# Designing a minibinder against a Saccharopolyspora oxidoreductase

Our target is an SgcJ/EcaC family oxidoreductase from Saccharopolyspora.

Target sequence: MAVESNREAIERVVAEVQRTQRAKDAEGFLALFHPDALWTTAAGKVLIGFDAIAEFTRAVLPGASWDGEVTYEAVHVQFLRPDVAAVKVRQIYNSEGTEGAPTYVLTRESDGRWLVHVGQNTLVAS

Starting binder: SNYKNPTPRQMEELMAEGFAANLFKKQGLGASIEDLVKEVGKLFPDFTDDQLEEIILEVKARLEQ

Backbone model:
């Protein structure tokens, strides 16, 4: 049985963020989160804990009107500890270059899954 | 709204539009505008009721096309 590297697992989480955001798939997106997660939206709304993140995501994502071609690229992965990674993400909302620069912190669970523990969205000023 | 380079406020407006669209899908296009203003305002308290009504009616118009 092939063993996925930690870096590959982390990149797969970022790819799943992209898939679920493009698909407007609230439950798929929420499945990526640690129960104690922290999230700050691109608008600066602070969401503390899974329940707050889930309430907001379920309310907003399925009806979202923003570009379904959004891309997420893990541009740098830094292991802070063997089971904790900081990830710099480049997010492009559309083909003409509206850009985000989120930072994620992922933690590895005892079962080997990497979960989003912290997400800080940031819009890049143009 | 279609923003190429949204400010944080414009991004918040897009999020409120998403929520309103989801409410119309769940409740039907005949849903009470006054009730929707209250529901959306709970999640987006920085908009006035008039601003929320405008957002909600624009979303409804788009969905009716």
């Amino acid at each position: 049985m092939a063993v996925e590297s930690n870096r590959e697992a982390i990149e797969r989480v970022v790819a799943e963020v992209q898939r679920t955001q493009r698909a407007k798939d609230a439950e798929g997106f929420l499945a990526l989160f640690h129960p104690d997660a922290l999230w700050t939206t691109a608008a600066g709304k602070v969401l503390i804990g899974f329940d707050a993140i889930a309430e907001f995501t379920r309310a907003v994502l399925p009806g979202a009107s923003w570009d379904g071609e959004v891309t997420y690229e893990a541009v740098h992965v830094q292991f802070l500890r063997p089971d904790v990674a900081a990830v710099k993400v480049r997010q492009i909302y559309n083909s003409e270059g509206t850009e985000g620069a989120p930072t994620y912190v992922l933690t590895r669970e005892s079962d080997g899954r990497w979960l989003v523990h912290v997400g800080q969205n940031t819009l890049v000023a143009s | 709204s279609n923003y190429k380079n949204p400010t944080p406020r414009q991004m918040e407006e897009l999020m409120a539009e998403g929520f309103a669209a989801n409410l119309f899908k769940k409740q039907g296009l005949g849903a009470s505008i006054e009730d929707l203003v209250k529901e959306v305002g709970k999640l987006f308290p920085d908009f006035t009721d008039d601003q929320l009504e405008e957002i909600i009616l624009e979303v409804k118009a788009r969905l009716e096309q």

Every structure and outcome here is computed rather than measured, so all statements about binding are predictions.

## G18E

We begin with G18E, which is predicted to bind less well than the starting design. Binder G18, in helix 1, just grazes target A59, V60, G63 and A64. With glutamate there, the design has no reliable bound arrangement. Those target residues offer no partner for a charge, and there is probably little room for a long side chain.

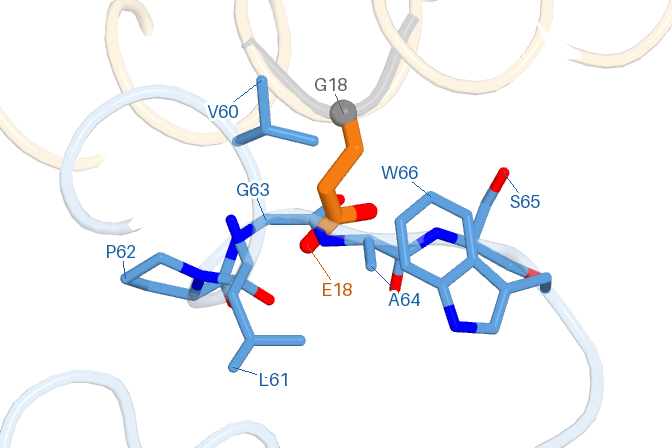
G18E overlaid on the earlier pose beside target V60 through W66, with the old side chain gray, the new one orange and target residues blue. In every panel, a dashed line is a polar contact in that particular model; only those that persist from model to model count as bonds in the text.

## L14F

L14F destabilizes the modelled complex. Binder L14, one helical turn earlier, rests against target W66. Phenylalanine might seem a natural partner for tryptophan, but this design finds no convincing placement. Perhaps the rigid ring cannot fit where leucine does.

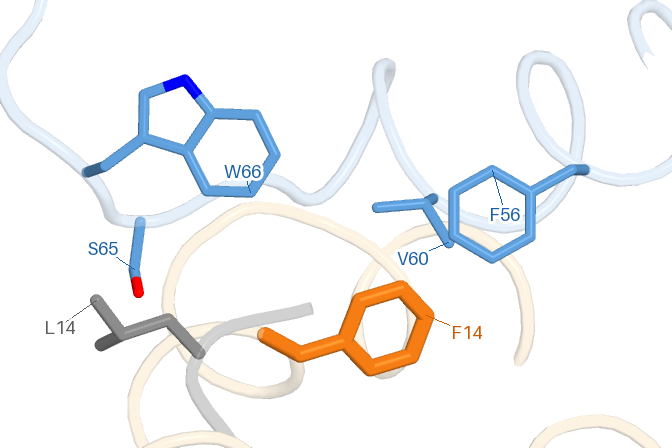
L14F overlaid on the earlier pose near target F56, V60 and W66.

## G18L/A21Q/N22M/F44V

The interface for G18L/A21Q/N22M/F44V is predicted to be worse than that of the running best. Binder G18 and A21 lie close to target G63, binder N22 hydrogen-bonds to the backbone of target R58, and binder F44 sits against target F56 and V60. We enlarge two small residues, remove a hydrogen-bonding amide and shrink a ring. The docking becomes uncertain, and any of these could be responsible.

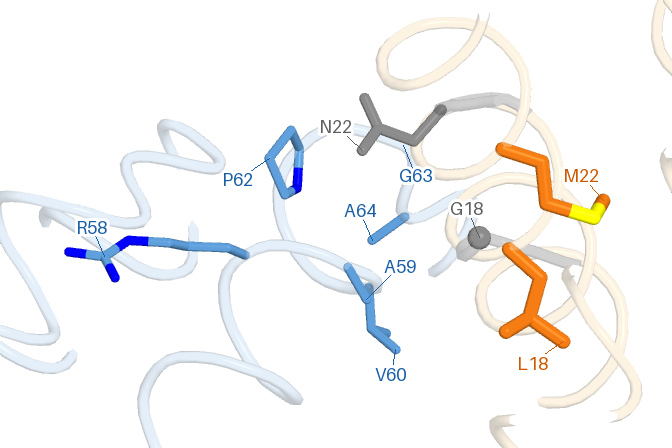
N22M and G18L overlaid on the earlier pose near target R58, A59, V60 and G63.

## A21S

Compared with the running best, A21S computes as unfavorable for binding. Binder A21, in helix 1, only brushes target G63, yet with serine no dependable complex emerges. So light a contact hardly explains this, although serine's lower preference for helices may contribute.

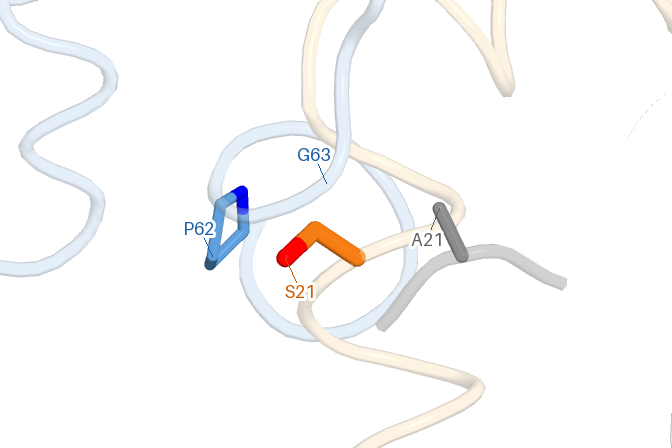
A21S overlaid on the earlier pose beside target P62 and G63.

## N5R/M11K/E12H/E17K

N5R/M11K/E12H/E17K gives a less stable predicted complex, with no clear binding geometry. Beforehand, binder N5 touches target S126, binder E12 touches target A43, and binder E17 has no lasting contact. Binder M11 nestles among target A42, A43, Y93 and L123. A lysine in that largely nonpolar patch is a plausible culprit, but the whole set also makes the binder more positive.

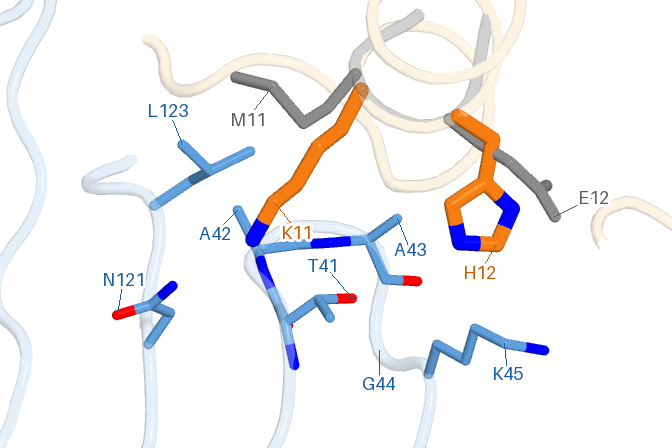
M11K and E12H overlaid on the earlier pose near target A42, A43, K45 and L123.

## Y3F

With Y3F, the modelled interface is far better than that of the running best, and we carry the replacement forward. Binder Y3, in the N-terminal loop, skims target T98. As phenylalanine, it makes a backbone hydrogen bond to T98, while binder K4 loses its own. Farther away, binder N22 gains contact with target P62.

Notice that we remove only a hydroxyl, and the new bond uses the backbone. The loop may be settling differently, but the contacts do not account for so large a gain.

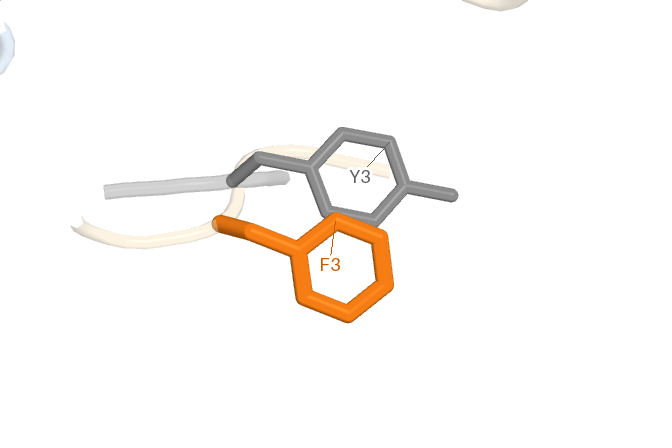
Y3F, with no target residue close enough to be drawn.

## F3I/P6S/M11Q/K25P

Against this new running best, F3I/P6S/M11Q/K25P is computed to be strongly negative for binding. Binder F3 and P6 both meet target T98, binder M11 lies against target A42, Y93 and L123, and binder K25 hydrogen-bonds to the backbone of target P62. The new design cannot be placed with confidence. Proline removes the lysine's amine and tends to disrupt helices, while glutamine makes a nonpolar contact polar, but we cannot separate the effects.

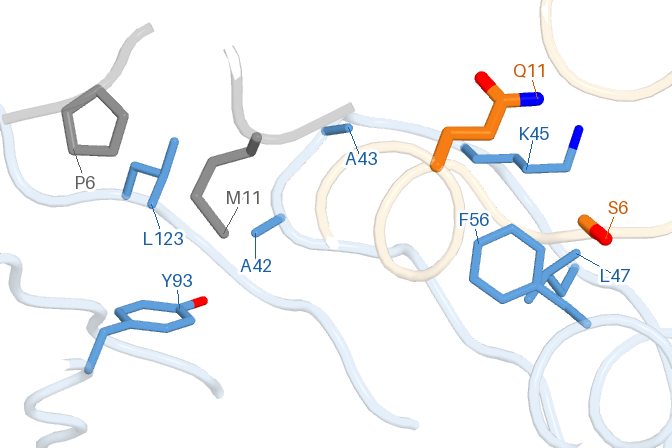
M11Q and P6S overlaid on the earlier pose, with target A42, A43, Y93 and L123 among the residues drawn.

## M11I

M11I greatly destabilizes the predicted complex. Here we isolate binder position 11, and its fit against target A42, Y93 and L123 gives way to an uncertain docking. Isoleucine is hydrophobic too, but it is shorter and branches next to the backbone. The patch seems to need methionine's reach and flexibility as well as its nonpolar character.

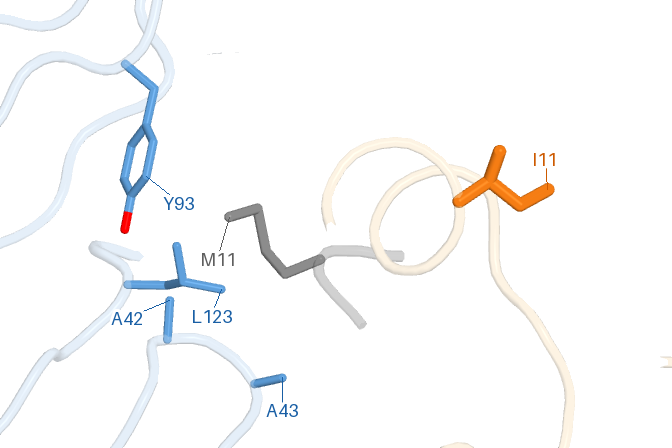
M11I overlaid on the earlier pose near target A42, A43, Y93 and L123.

## M15L

The interface with M15L is expected to be much worse than that of the running best. Binder M15, in helix 1, reaches target T41, F56, V60 and W66. Leucine is usually a conservative substitute, yet no credible bound structure results. Its forked end may simply be the wrong shape for this space.

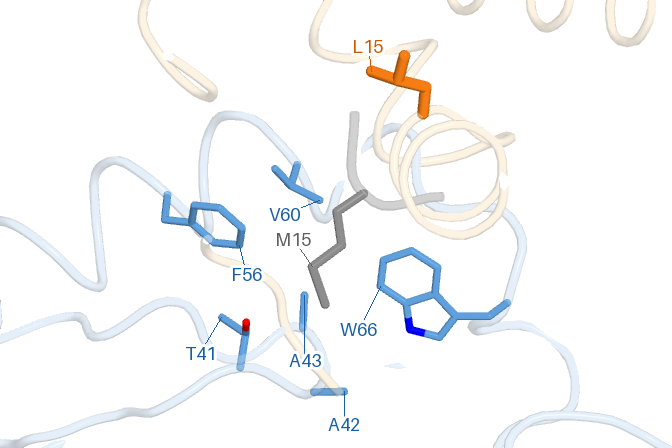
M15L overlaid on the earlier pose near target T41, F56, V60 and W66.

## F44G

F44G, set against the running best, is predicted to hurt binding badly. Binder F44, in the loop after helix 2, covers target F56 and V60. Glycine removes that nonpolar surface and loosens the loop, either of which could explain why the design has no well-defined position on the target.

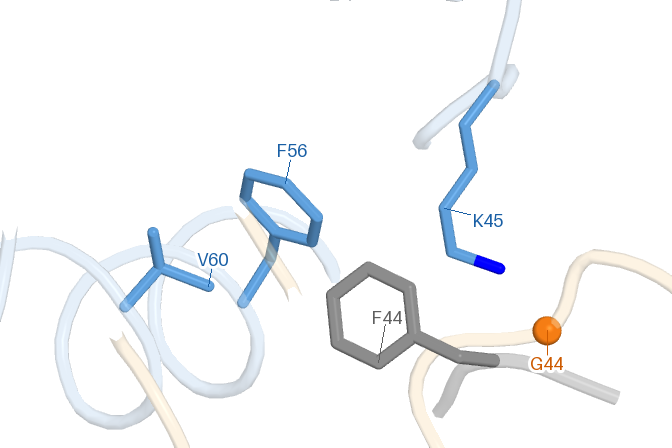
F44G near target K45, F56 and V60.

## F44M

F44M also leaves the modelled complex far less stable. Methionine keeps a sizeable hydrophobic side chain to offer target F56 and V60, but the placement is again unreliable. Together with the glycine and the earlier design containing valine, this suggests that the flat aromatic ring itself matters at binder position 44.

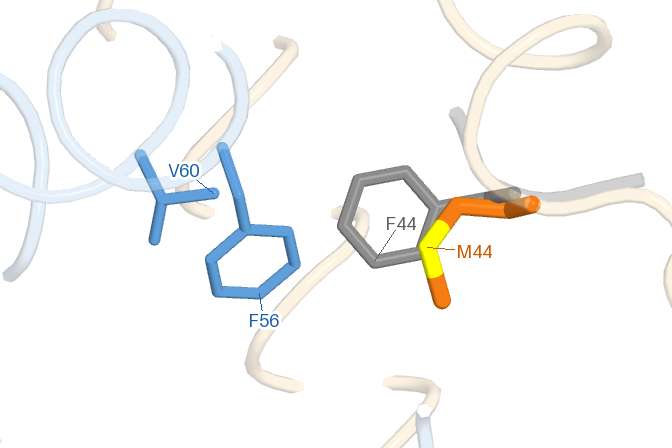
F44M beside target F56 and V60.

## F3A/N5F/P8L/L43I

For F3A/N5F/P8L/L43I, the predicted interface falls far below that of the running best. Binder F3 and N5 hydrogen-bond to target T98 and S126, and binder P8 rests on target A43 and L123. Binder L43, in helix 2, touches target E55 and bonds through its backbone to target K45. Afterwards, no trustworthy arrangement remains. Phenylalanine cannot reproduce asparagine's side-chain hydrogen bonding, but that is only one possible cause.

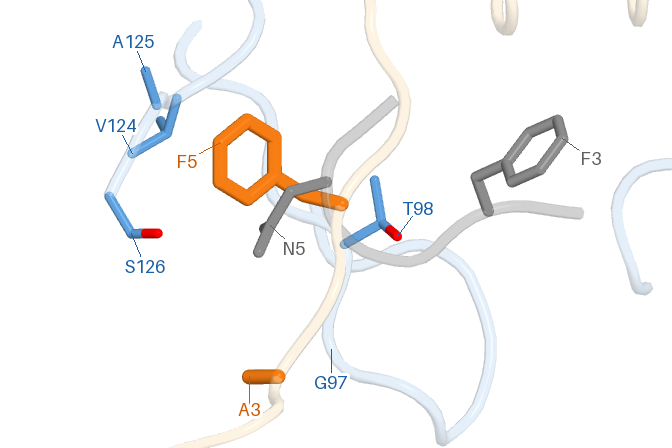
N5F and F3A near target T98, V124, A125 and S126.

## F19W

Relative to the running best, F19W computes as very unfavorable for binding. Binder F19, in helix 1, leans on target A59, and with tryptophan the docking is unresolved. That alanine presents only a small surface on the target's helix, so the double ring is probably too bulky.

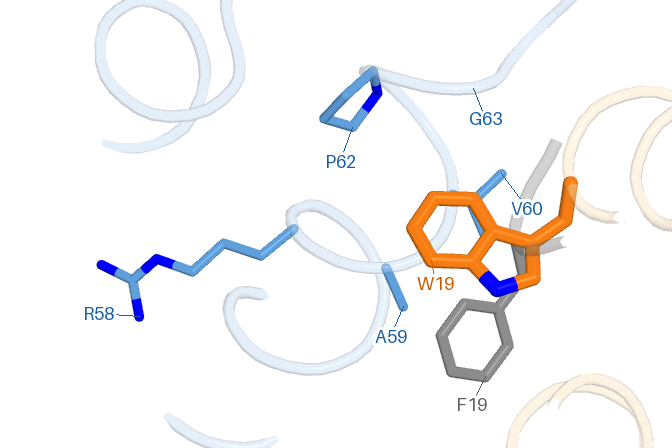
F19W near target R58, A59 and V60.

## M15E

M15E stabilizes the predicted complex and joins Y3F in the running best. Where methionine touches target T41, F56, V60 and W66, glutamate keeps the F56 contact and hydrogen-bonds to T41. Binder E12 also gains a salt bridge with target K45, and binder F44 now touches that lysine.

Why might a charge work where leucine does not? Glutamate, like methionine, begins with a slender stem, and its polar tip can use the threonine hydroxyl. The new contacts with K45 may contribute as well.

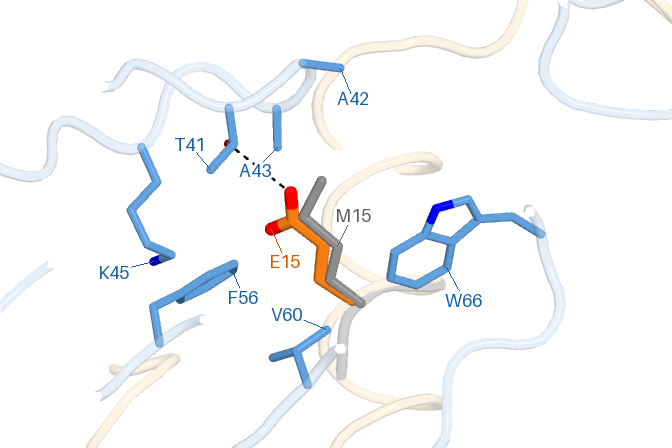
M15E near target T41, K45, F56, V60 and W66.

## K4H/L14R/E15F/F19L

The modelled interface for K4H/L14R/E15F/F19L is about equal to that of the running best, so we keep none of these replacements. Binder H4 gives up target E96 and just brushes target S126, while binder R14 loses target W66. Binder F15 trades the hydrogen bond for packing against target T41, A43, F56 and V60, and binder L19 still meets target A59.

Elsewhere, binder N5 rearranges its hydrogen bonds and binder L43 gains target F56, while binder M11 loses target Y93 and binder F44 loses target K45. Gains and losses may cancel. In this company, at least, position 15 accepts a ring.

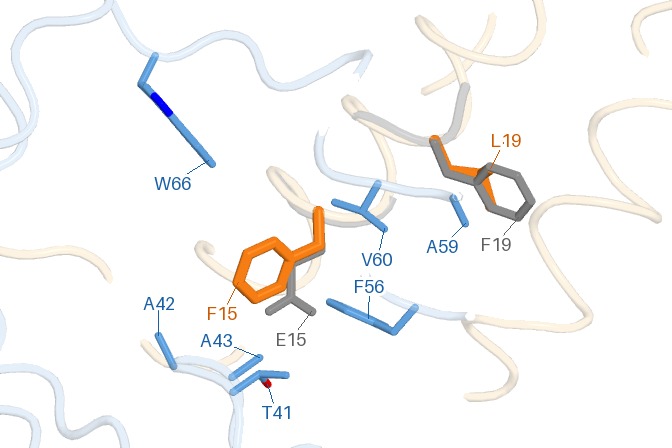
E15F and F19L near target T41, A43, F56, A59 and V60.

## T7P

T7P is computed to bind far less well than the running best. Binder T7, just before helix 1, only grazes target L123, and proline makes no persistent contact. The neighbors tell us more: binder K4, N5 and P8 lose their interactions with target E96, S126 and A43, respectively. Two consecutive prolines probably constrain the backbone and redirect the N-terminal loop.

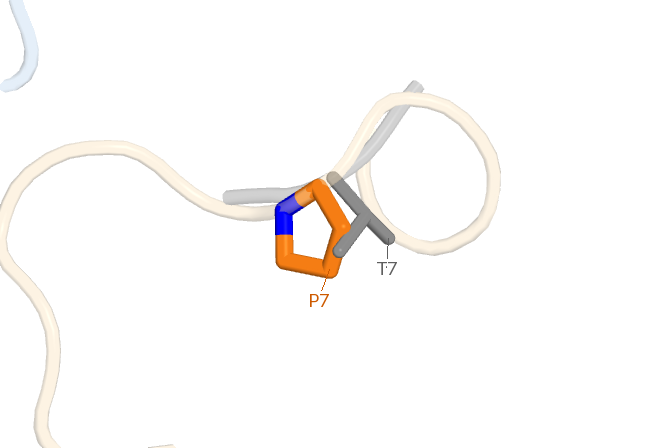
T7P, with no target residue near enough to be drawn.

## G18A/F19M/S32K/Q51E

G18A/F19M/S32K/Q51E makes the modelled complex more stable, and all four replacements go forward. Binder A18 now packs against target V60, G63 and A64, which glycine only skims. Binder M19 keeps the contact with target A59, and binder positions 32 and 51 stay clear of the target. Binder K4 loses target E96, while binder E15 gains target V60 and loses its bond to target T41, so that bond is evidently dispensable here.

Alanine plausibly fills a small gap and steadies the helix, but this design does not isolate its contribution.

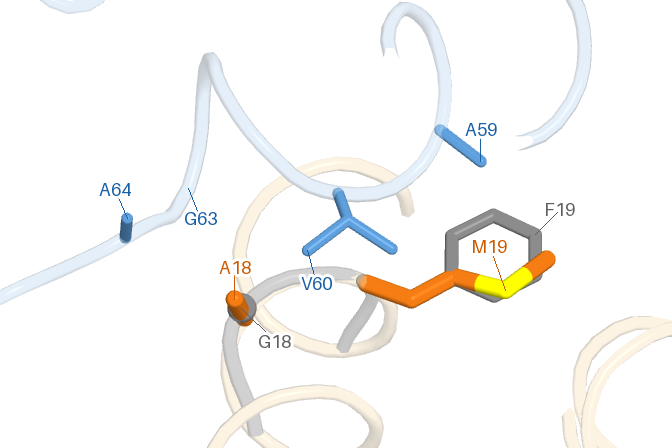
G18A and F19M near target A59, V60, G63 and A64.

## A18V

With A18V, the predicted interface is much worse than that of the running best. Valine still touches target V60 and A64, but loses G63. Binder E15 and F44 both lose target V60, and binder N22 loses its hydrogen bond to the backbone of target R58. The extra bulk seems to wedge the two helices apart, consistent with the earlier glutamate and leucine designs.

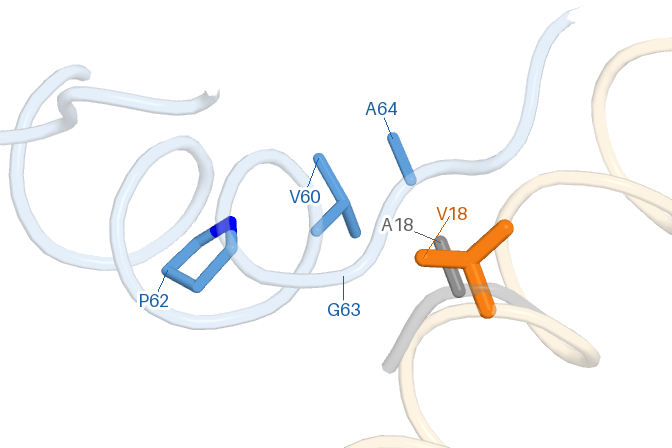
A18V near target V60, P62, G63 and A64.

## What this target wants

Our best design overall is Y3F/M15E/G18A/F19M/S32K/Q51E. It has a confidently modelled interface and is predicted to bind far better than the starting design.

Final binder: SNFKNPTPRQMEELEAEAMAANLFKKQGLGAKIEDLVKEVGKLFPDFTDDELEEIILEVKARLEQ

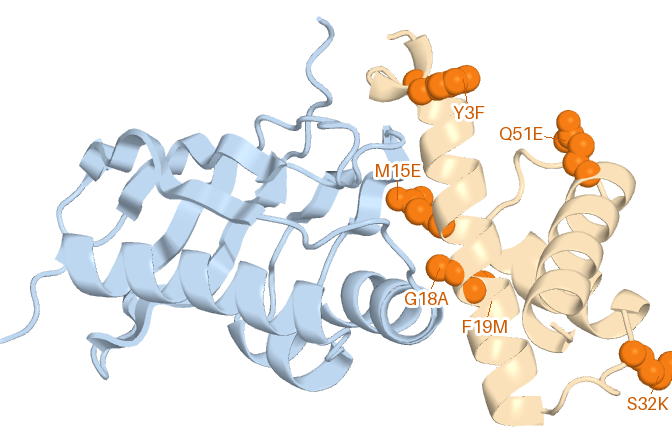
The final complex, with the target pale blue, the binder pale orange and side chains that differ from the start as orange spheres.

The predictions favor a close fit along binder helix 1. They prefer methionine at position 11 against target A43, Y93 and L123, and leucine over phenylalanine at 14 against target W66. At 15, beside target F56 and V60, glutamate does well and phenylalanine is tolerated in combination, but leucine fares poorly. Positions 18 and 21, facing target G63, are best kept small, with alanine at both in our best design. Position 19 accommodates phenylalanine, leucine or methionine against target A59.

Around that helix, the predictions favor phenylalanine at binder position 3, and at 44 over target F56 and V60. The best design also holds polar links from binder N5 to target S126, from binder E12 and the L43 backbone to target K45, and from binder N22 and K25 to the target backbone at R58, A59 and P62, though none is tested alone.

The predictions argue against proline at binder position 7, isoleucine at 11, anything larger than alanine at 18, serine at 21, tryptophan at 19 and loss of the ring at 44. On this surface, side-chain shape appears to matter so much that even a conservative hydrophobic replacement can be costly.